A minibinder against a heat-shock protein from Candidatus Omnitrophota

The starting design is a 65-residue minibinder that lays its fourth strand alongside a strand of its target, a heat-shock protein from an unclassified member of Candidatus Omnitrophota. All structures and binding outcomes described here are computed predictions, not measurements.

The target, possibly one domain of the protein: MWRFIMENEILKPTVCPNVLVKHDDKNEGLDVEVDLPAVDKNKIDLTLGESGFCVYAERDDEKYEGCFHLAHLVNKNKAKAKYENGLLKFNVPFKESIKEKNIRIE

The starting binder: RRFKNPVLLSKKEDDKNYIYELKVKDEETGEYVYVVARIPKDNPYPFYVVEVDGGSVTVPKSLLQ

Structure prediction before any mutation:
């Protein structure tokens, strides 16, 4: 049974935004893109944990909401984010480096 | 590179993780790629971003239960 309030207010549907994750070029962290078309960038809420992130955003006719597990532990305190052209982009470094290291033999 | 239509093929587990075998469809070629995702049992996130051939696919937790 549908129960929308039809006074002067219309409930906005909530949708899960599309997400793309890649390792960055130096394999030092993750590059994340979140499709958030036509949102107010000052009202984007991006929160990061060590193994995932949540995003909340709103536009005139929709709300975006989603919380996503990442395949790597990340350093949540070093994420950098930018919103342009309907895309929220951020980089978050891995919590520990996964790059190879020469081991000194003593 | 984007992938879609995840299909669960098998579900296994060890003490700490669920281990999911999936196939996912490459949006450009239409071909399926097979992947394994290891997800901690205590994971609180309802969507899983699974790595696939230099890209990812988002898999809702409800598909895996």
């Amino acid at each position: 049974m549908w129960r929308f309030i039809m006074e002067n207010e219309i409930l906005k549907p909530t949708v899960c935004p599309n997400v793309l994750v890649k390792h960055d070029d130096k394999n030092e962290g993750l590059d994340v893109e979140v499709d958030l078309p036509a949102v107010d960038k000052n009202k984007i809420d991006l929160t990061l944990g060590e193994s995932g992130f949540c995003v909340y955003a709103e536009r005139d006719d929709e709300k975006y909401e989603g919380c996503f597990h990442l395949a790597h532990l990340v350093n949540k305190n070093k994420a950098k984010a930018k919103y342009e052209n309907g895309l929220l982009k951020f980089n978050v470094p891995f919590k520990e480096s996964i790059k190879e290291k020469n081991i000194r033999i003593e | 590179r984007r992938f879609k239509n995840p299909v669960l093929l098998s579900k296994k587990e060890d003490d700490k993780n669920y281990i999911y075998e999936l196939k996912v469809k490459d949006e450009e070629t239409g071909e399926y790629v097979y992947v394994v995702a290891r997800i901690p049992k205590d994971n609180p996130y309802p969507f899983y971003v699974v790595e696939v051939d230099g890209g990812s696919v988002t898999v809702p937790k409800s598909l895996l239960q």

Binder Phe47 and Val49 pair through backbone hydrogen bonds with the target strand running from Cys67 to His69. At one end, a binder loop carrying Asn43, Tyr45 and Pro46 covers that strand, with Tyr45 reaching target Ser51 and Gly52. At the other, binder Glu51 hydrogen bonds to target His23 and His72. On the binder's fifth strand, Ser56 meets target Val21 and Thr58 rests on target Phe68.

The first design makes the binder mutation Tyr45Phe, which is predicted to destabilize the complex. The ring still lies against target Ser51, Gly52, Cys67, Phe68 and His69, although binder Pro40 slips off target His69. Only a hydroxyl has been removed, and the contacts do little to explain the cost.

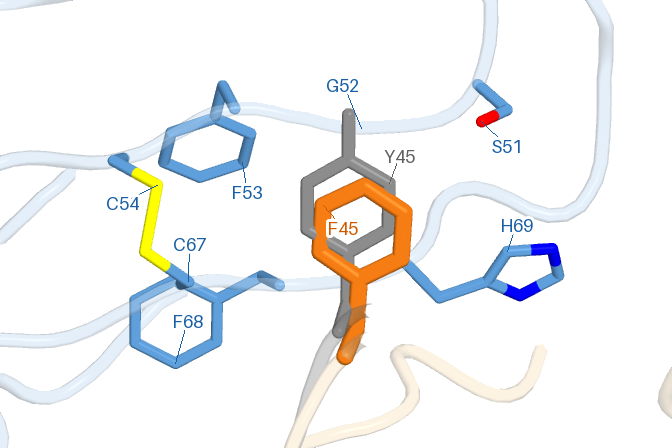
Tyr45Phe near target Ser51, Gly52 and Cys67 to His69, with the old side chain gray, the new one orange and the target blue. The close-ups each come from a single predicted structure, whose polar contacts are dashed; only those that persist from model to model count as bonds in the text.

Combining Asn43His, Tyr45Glu, Phe47Met and Glu51Gln is predicted to destabilize the complex severely, and no reliable pose emerges. Two aromatic rings that covered target Cys67 and Phe68 are gone, one replaced by a charge, and the residues that hydrogen bonded to the target's histidines change too. The blame cannot be divided among them.

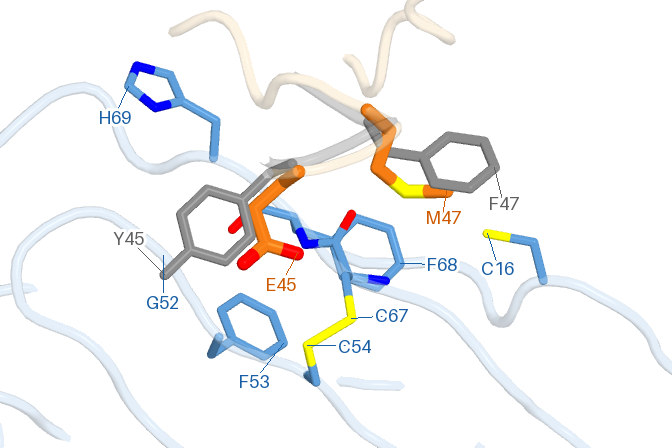
Tyr45Glu and Phe47Met laid onto the earlier pose, near target Cys16, Gly52 and Cys67 to His69.

Ser56Met alone is also predicted to be strongly destabilizing, leaving the binder's placement uncertain. The serine sat against target Val21 and hydrogen bonded to its backbone. Methionine has no hydroxyl to offer and is probably too long for so close an approach.

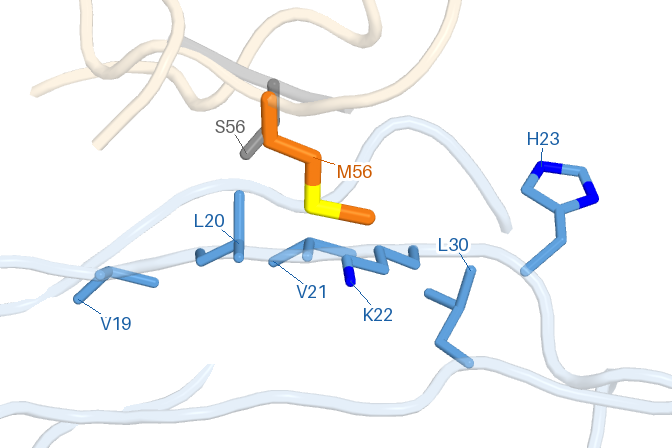
Ser56Met laid onto the earlier pose, near target Val19 to His23 and Leu30.

Together, Tyr45Phe, Phe47Asn, Tyr48Val and Lys61Gln are predicted to stabilize the complex. Asn47 gives up phenylalanine's contact with target Cys16, but keeps the strand pairing, still touches target Phe68 and adds a hydrogen bond to the backbone of target Cys67. Phe45 packs as tyrosine did, position 48 still only grazes target His69, and position 61 makes no lasting contact. Binder Asn43 loses its hydrogen bond to target His69. The new bond from Asn47 is a plausible source of the gain, though it is not tested alone. This becomes the best design so far, and all four mutations carry forward.

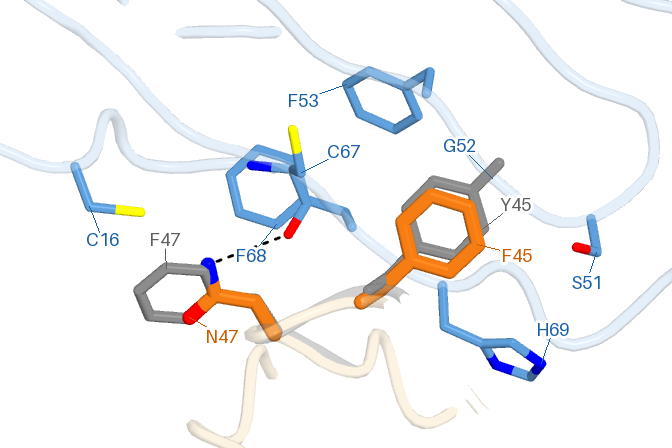
Tyr45Phe and Phe47Asn near target Cys16, Ser51, Gly52 and Cys67 to His69.

On that background, Val48His with Val49Asn is predicted to destabilize the complex greatly, with no dependable pose. Binder Val49 packed between target Val21 and Phe68, a greasy spot that should suit an amide poorly. Losing two strand-favoring valines may also weaken the pairing strand itself.

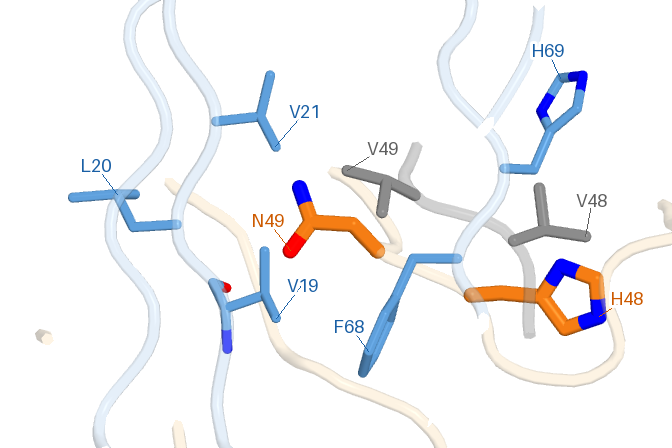
Val49Asn and Val48His, with target Val19 to Val21, Phe68 and His69.

The set Arg2Tyr, Pro40Ala, Asn43Ser and Pro46Ala brings a large predicted destabilization and cannot be placed with confidence. In the best design so far, Arg2 forms a salt bridge with target Asp35, Asn43 lies on target His69 and Pro46 on target Cys67. Removing both prolines could loosen the loop that presents Phe45, but the mutations are not separated.

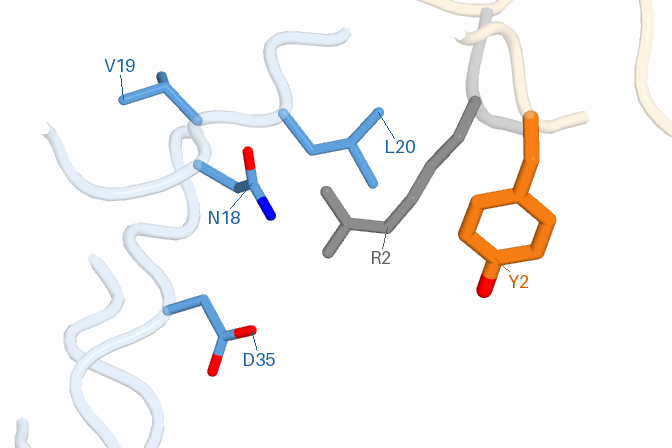
Arg2Tyr, with target Asn18 to Leu20 and Asp35.

Arg2Gln, Asn43Gln, Pro46Met and Asn47Ser are likewise predicted to destabilize the complex heavily, without a settled pose. The charge facing target Asp35 and the proline on target Cys67 both go, and serine may be too short to reproduce the bond from Asn47 to the target backbone.

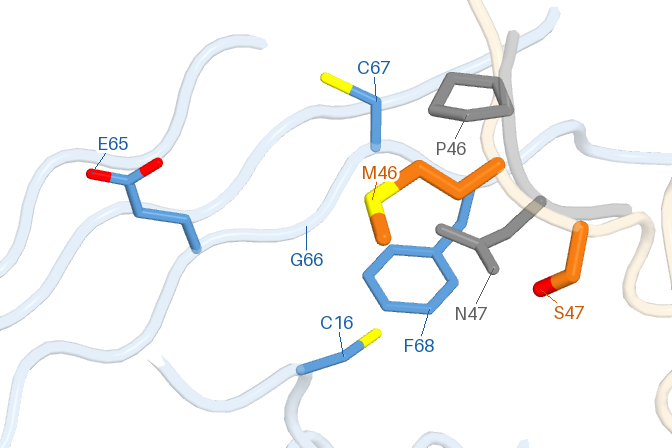
Asn47Ser and Pro46Met, with target Cys16 and Glu65 to Phe68.

With Arg2His alone, the predicted stability of the complex is essentially unchanged, and the mutation is not kept. The salt bridge to target Asp35 disappears and histidine finds no steady partner. That bridge evidently contributes little, so its loss is unlikely to explain the previous two designs.

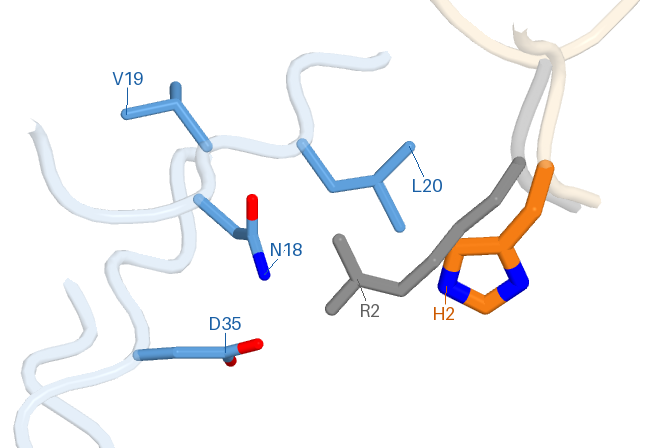
Arg2His near target Asn18 to Leu20 and Asp35.

The next design carries Arg1Gln, Phe45Leu, Val48Ile and Thr58Ile, and is predicted to destabilize the complex substantially. Yet new contacts appear: Gln1 hydrogen bonds to target Asn18, Ile48 packs against target His69, and Ile58 extends from target Phe68 to Asn18 and Val19. Meanwhile Leu45 no longer reaches target Ser51, binder Asn43 leaves target His69, binder Glu51 leaves target Ala71, and the salt bridge breaks. The binder may be shifting into a poorer fit, and touching new residues does not compensate.

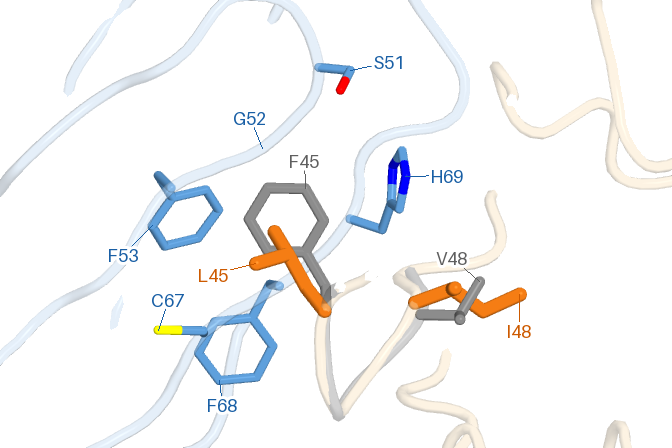
Phe45Leu and Val48Ile near target Ser51 to Phe53 and Cys67 to His69.

Glu51Trp is predicted to destabilize the complex sharply, and yields no trustworthy pose. The glutamate hydrogen bonded to target His23 and His72 while resting on Ala71. A bulky indole cannot accept hydrogen bonds as a carboxylate does, and may well crowd this polar corner.

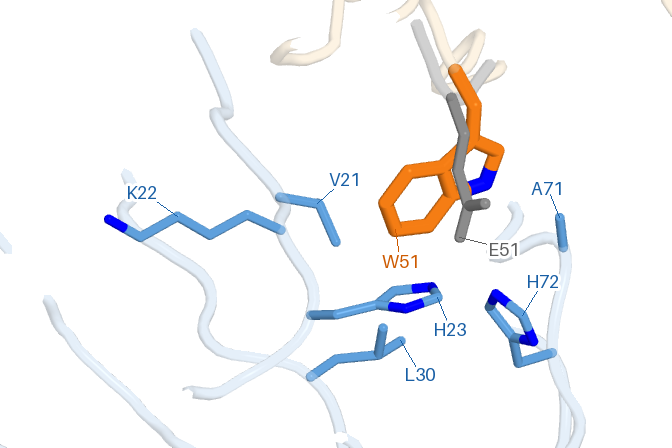
Glu51Trp, with target Val21 to His23, Leu30, Ala71 and His72.

A predicted destabilization also follows Phe45His. Histidine keeps most of the ring's neighbors but trades target Ser51 for Phe53. Elsewhere, binder Ile39 meets target His69, binder Thr58 bonds to the backbone of target Val19, and the salt bridge is lost. A smaller, more polar ring probably covers this patch less well.

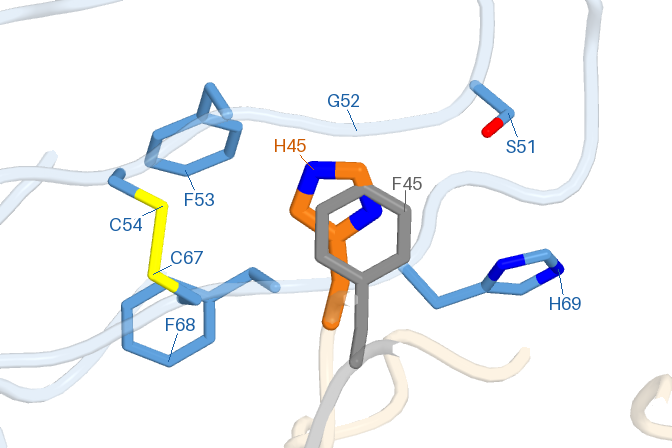
Phe45His near target Ser51 to Cys54 and Cys67 to His69.

Gly55His is predicted to destabilize the complex. The glycine skimmed target Leu20 and Val21, and histidine merely brushes Val21. Further away, binder Phe45 picks up target Phe53 and Cys54, binder Glu51 loses target Ala71, and the salt bridge opens. The turn before Ser56 may need glycine's backbone freedom.

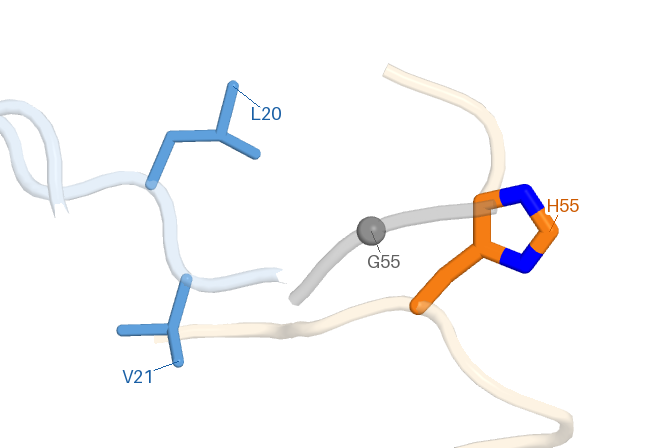
Gly55His beside target Leu20 and Val21.

Arg1Trp leaves the complex about as stable as before in the prediction, and is not carried forward. Where arginine hardly reached target Leu20, tryptophan spreads over target Asn18, Val19, Leu20 and Asp35, while binder Arg2 loses its salt bridge. Packing by a presumably mobile chain end seems to buy little.

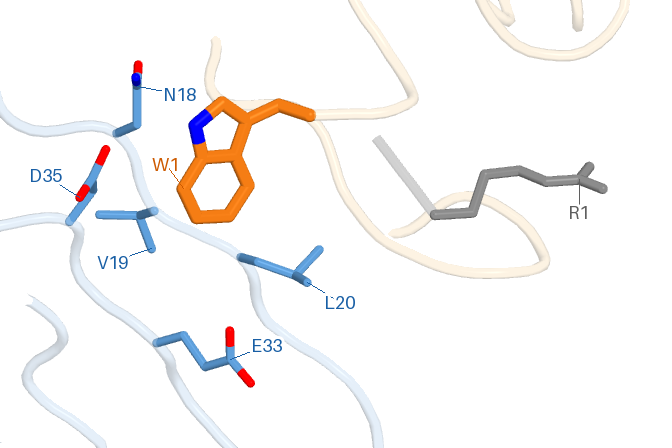
Arg1Trp near target Asn18 to Leu20, Glu33 and Asp35, with the old binder laid onto the new pose.

For Phe45Tyr, Pro46Glu, Val49Ala and Gly55Ala together, the prediction is a much less stable complex with no clear pose. Tyrosine served at position 45 in the starting design, so suspicion falls on the others. Alanine would leave a gap beside target Val21 and Phe68, glutamate replaces the proline on target Cys67, and the turn loses its glycine.

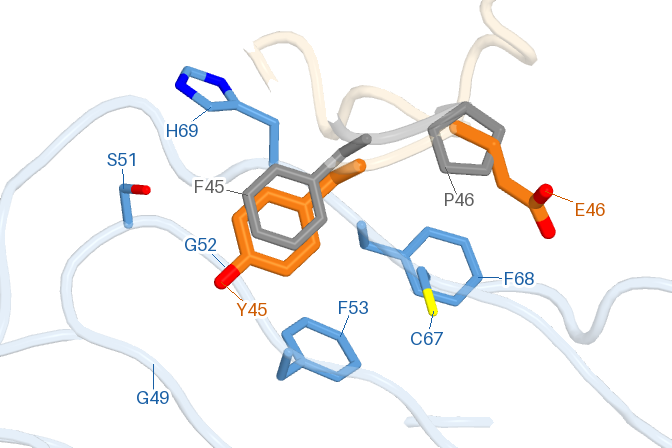
Phe45Tyr and Pro46Glu, with target Ser51 to Phe53 and Cys67 to His69.

Thr58Pro is predicted to destabilize the complex. Proline touches target Phe68 just as threonine did, so the contacts offer no explanation. Lacking a backbone NH, it may disturb the binder's own fifth strand.

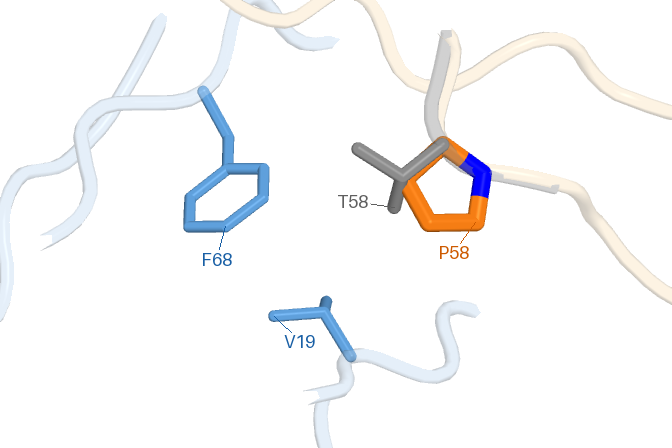
Thr58Pro beside target Val19 and Phe68.

Val49Ile is predicted to stabilize the complex. Isoleucine preserves the backbone pairing with target His69 and the packing on target Val21 and Phe68, and now packs against target Val19 and His69 too. Binder Glu51 also settles against target His23. The extra carbon appears to fill hydrophobic space while keeping the branched shape that suits a strand. This is now the best design so far.

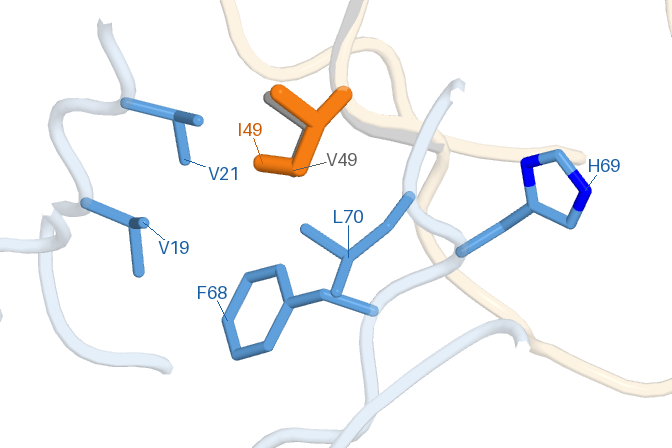
Val49Ile among target Val19, Val21 and Phe68 to Leu70.

Adding Ile39Val and Pro44Lys to it is predicted to stabilize the complex further, and both are kept. Ile39 only grazed target His69, and Pro44, Val39 and Lys44 make no steady target contact. Binder Pro40 does now pack on target His69, so the loop may sit better, but the contacts do not show which mutation helps.

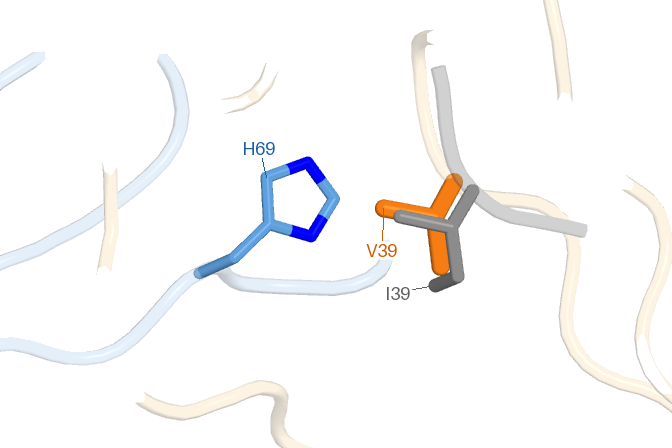
Ile39Val near target His69.

This is the best design overall, carrying Ile39Val, Pro44Lys, Tyr45Phe, Phe47Asn, Tyr48Val, Val49Ile and Lys61Gln. Its interface is confidently modelled, and its complex is predicted to be far more stable than the starting one.

Its sequence: RRFKNPVLLSKKEDDKNYIYELKVKDEETGEYVYVVARVPKDNKFPNVIVEVDGGSVTVPQSLLQ

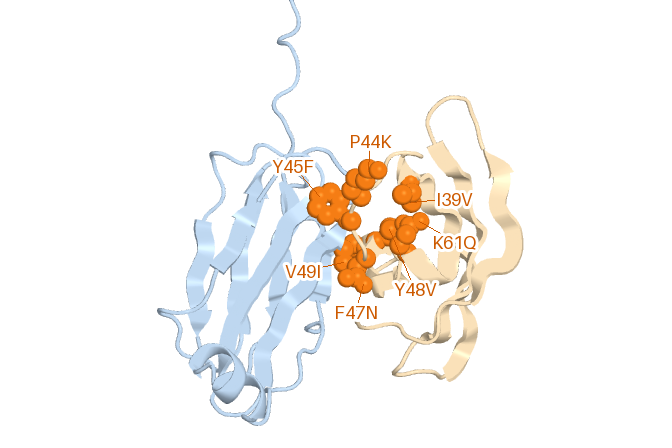
The whole final complex, with the target pale blue, the binder pale orange and side chains that differ from the start as orange spheres.

The predictions favor a binder that pairs a strand with target Cys67 to His69 through positions 47 and 49. Position 49 does best with a branched hydrophobic residue, isoleucine over valine, against target Val19, Val21 and Phe68. Asparagine at 47 can bond to the target backbone, though its benefit is seen only alongside other mutations. Position 45 favors a six-membered aromatic ring over target Ser51, Gly52 and the paired strand, with no evidence that phenylalanine beats tyrosine. Glutamate at 51 suits target His23 and His72, and a small hydroxyl side chain at 56 suits the backbone of target Val21.

The predictions argue against bulk at binder positions 51 and 56, histidine at 45 or 55, and proline at 58. Less certainly, since these changes come only in groups, they discourage shrinking position 49, making it polar, or removing Pro46. Contacts made by the binder's first two residues appear to matter little.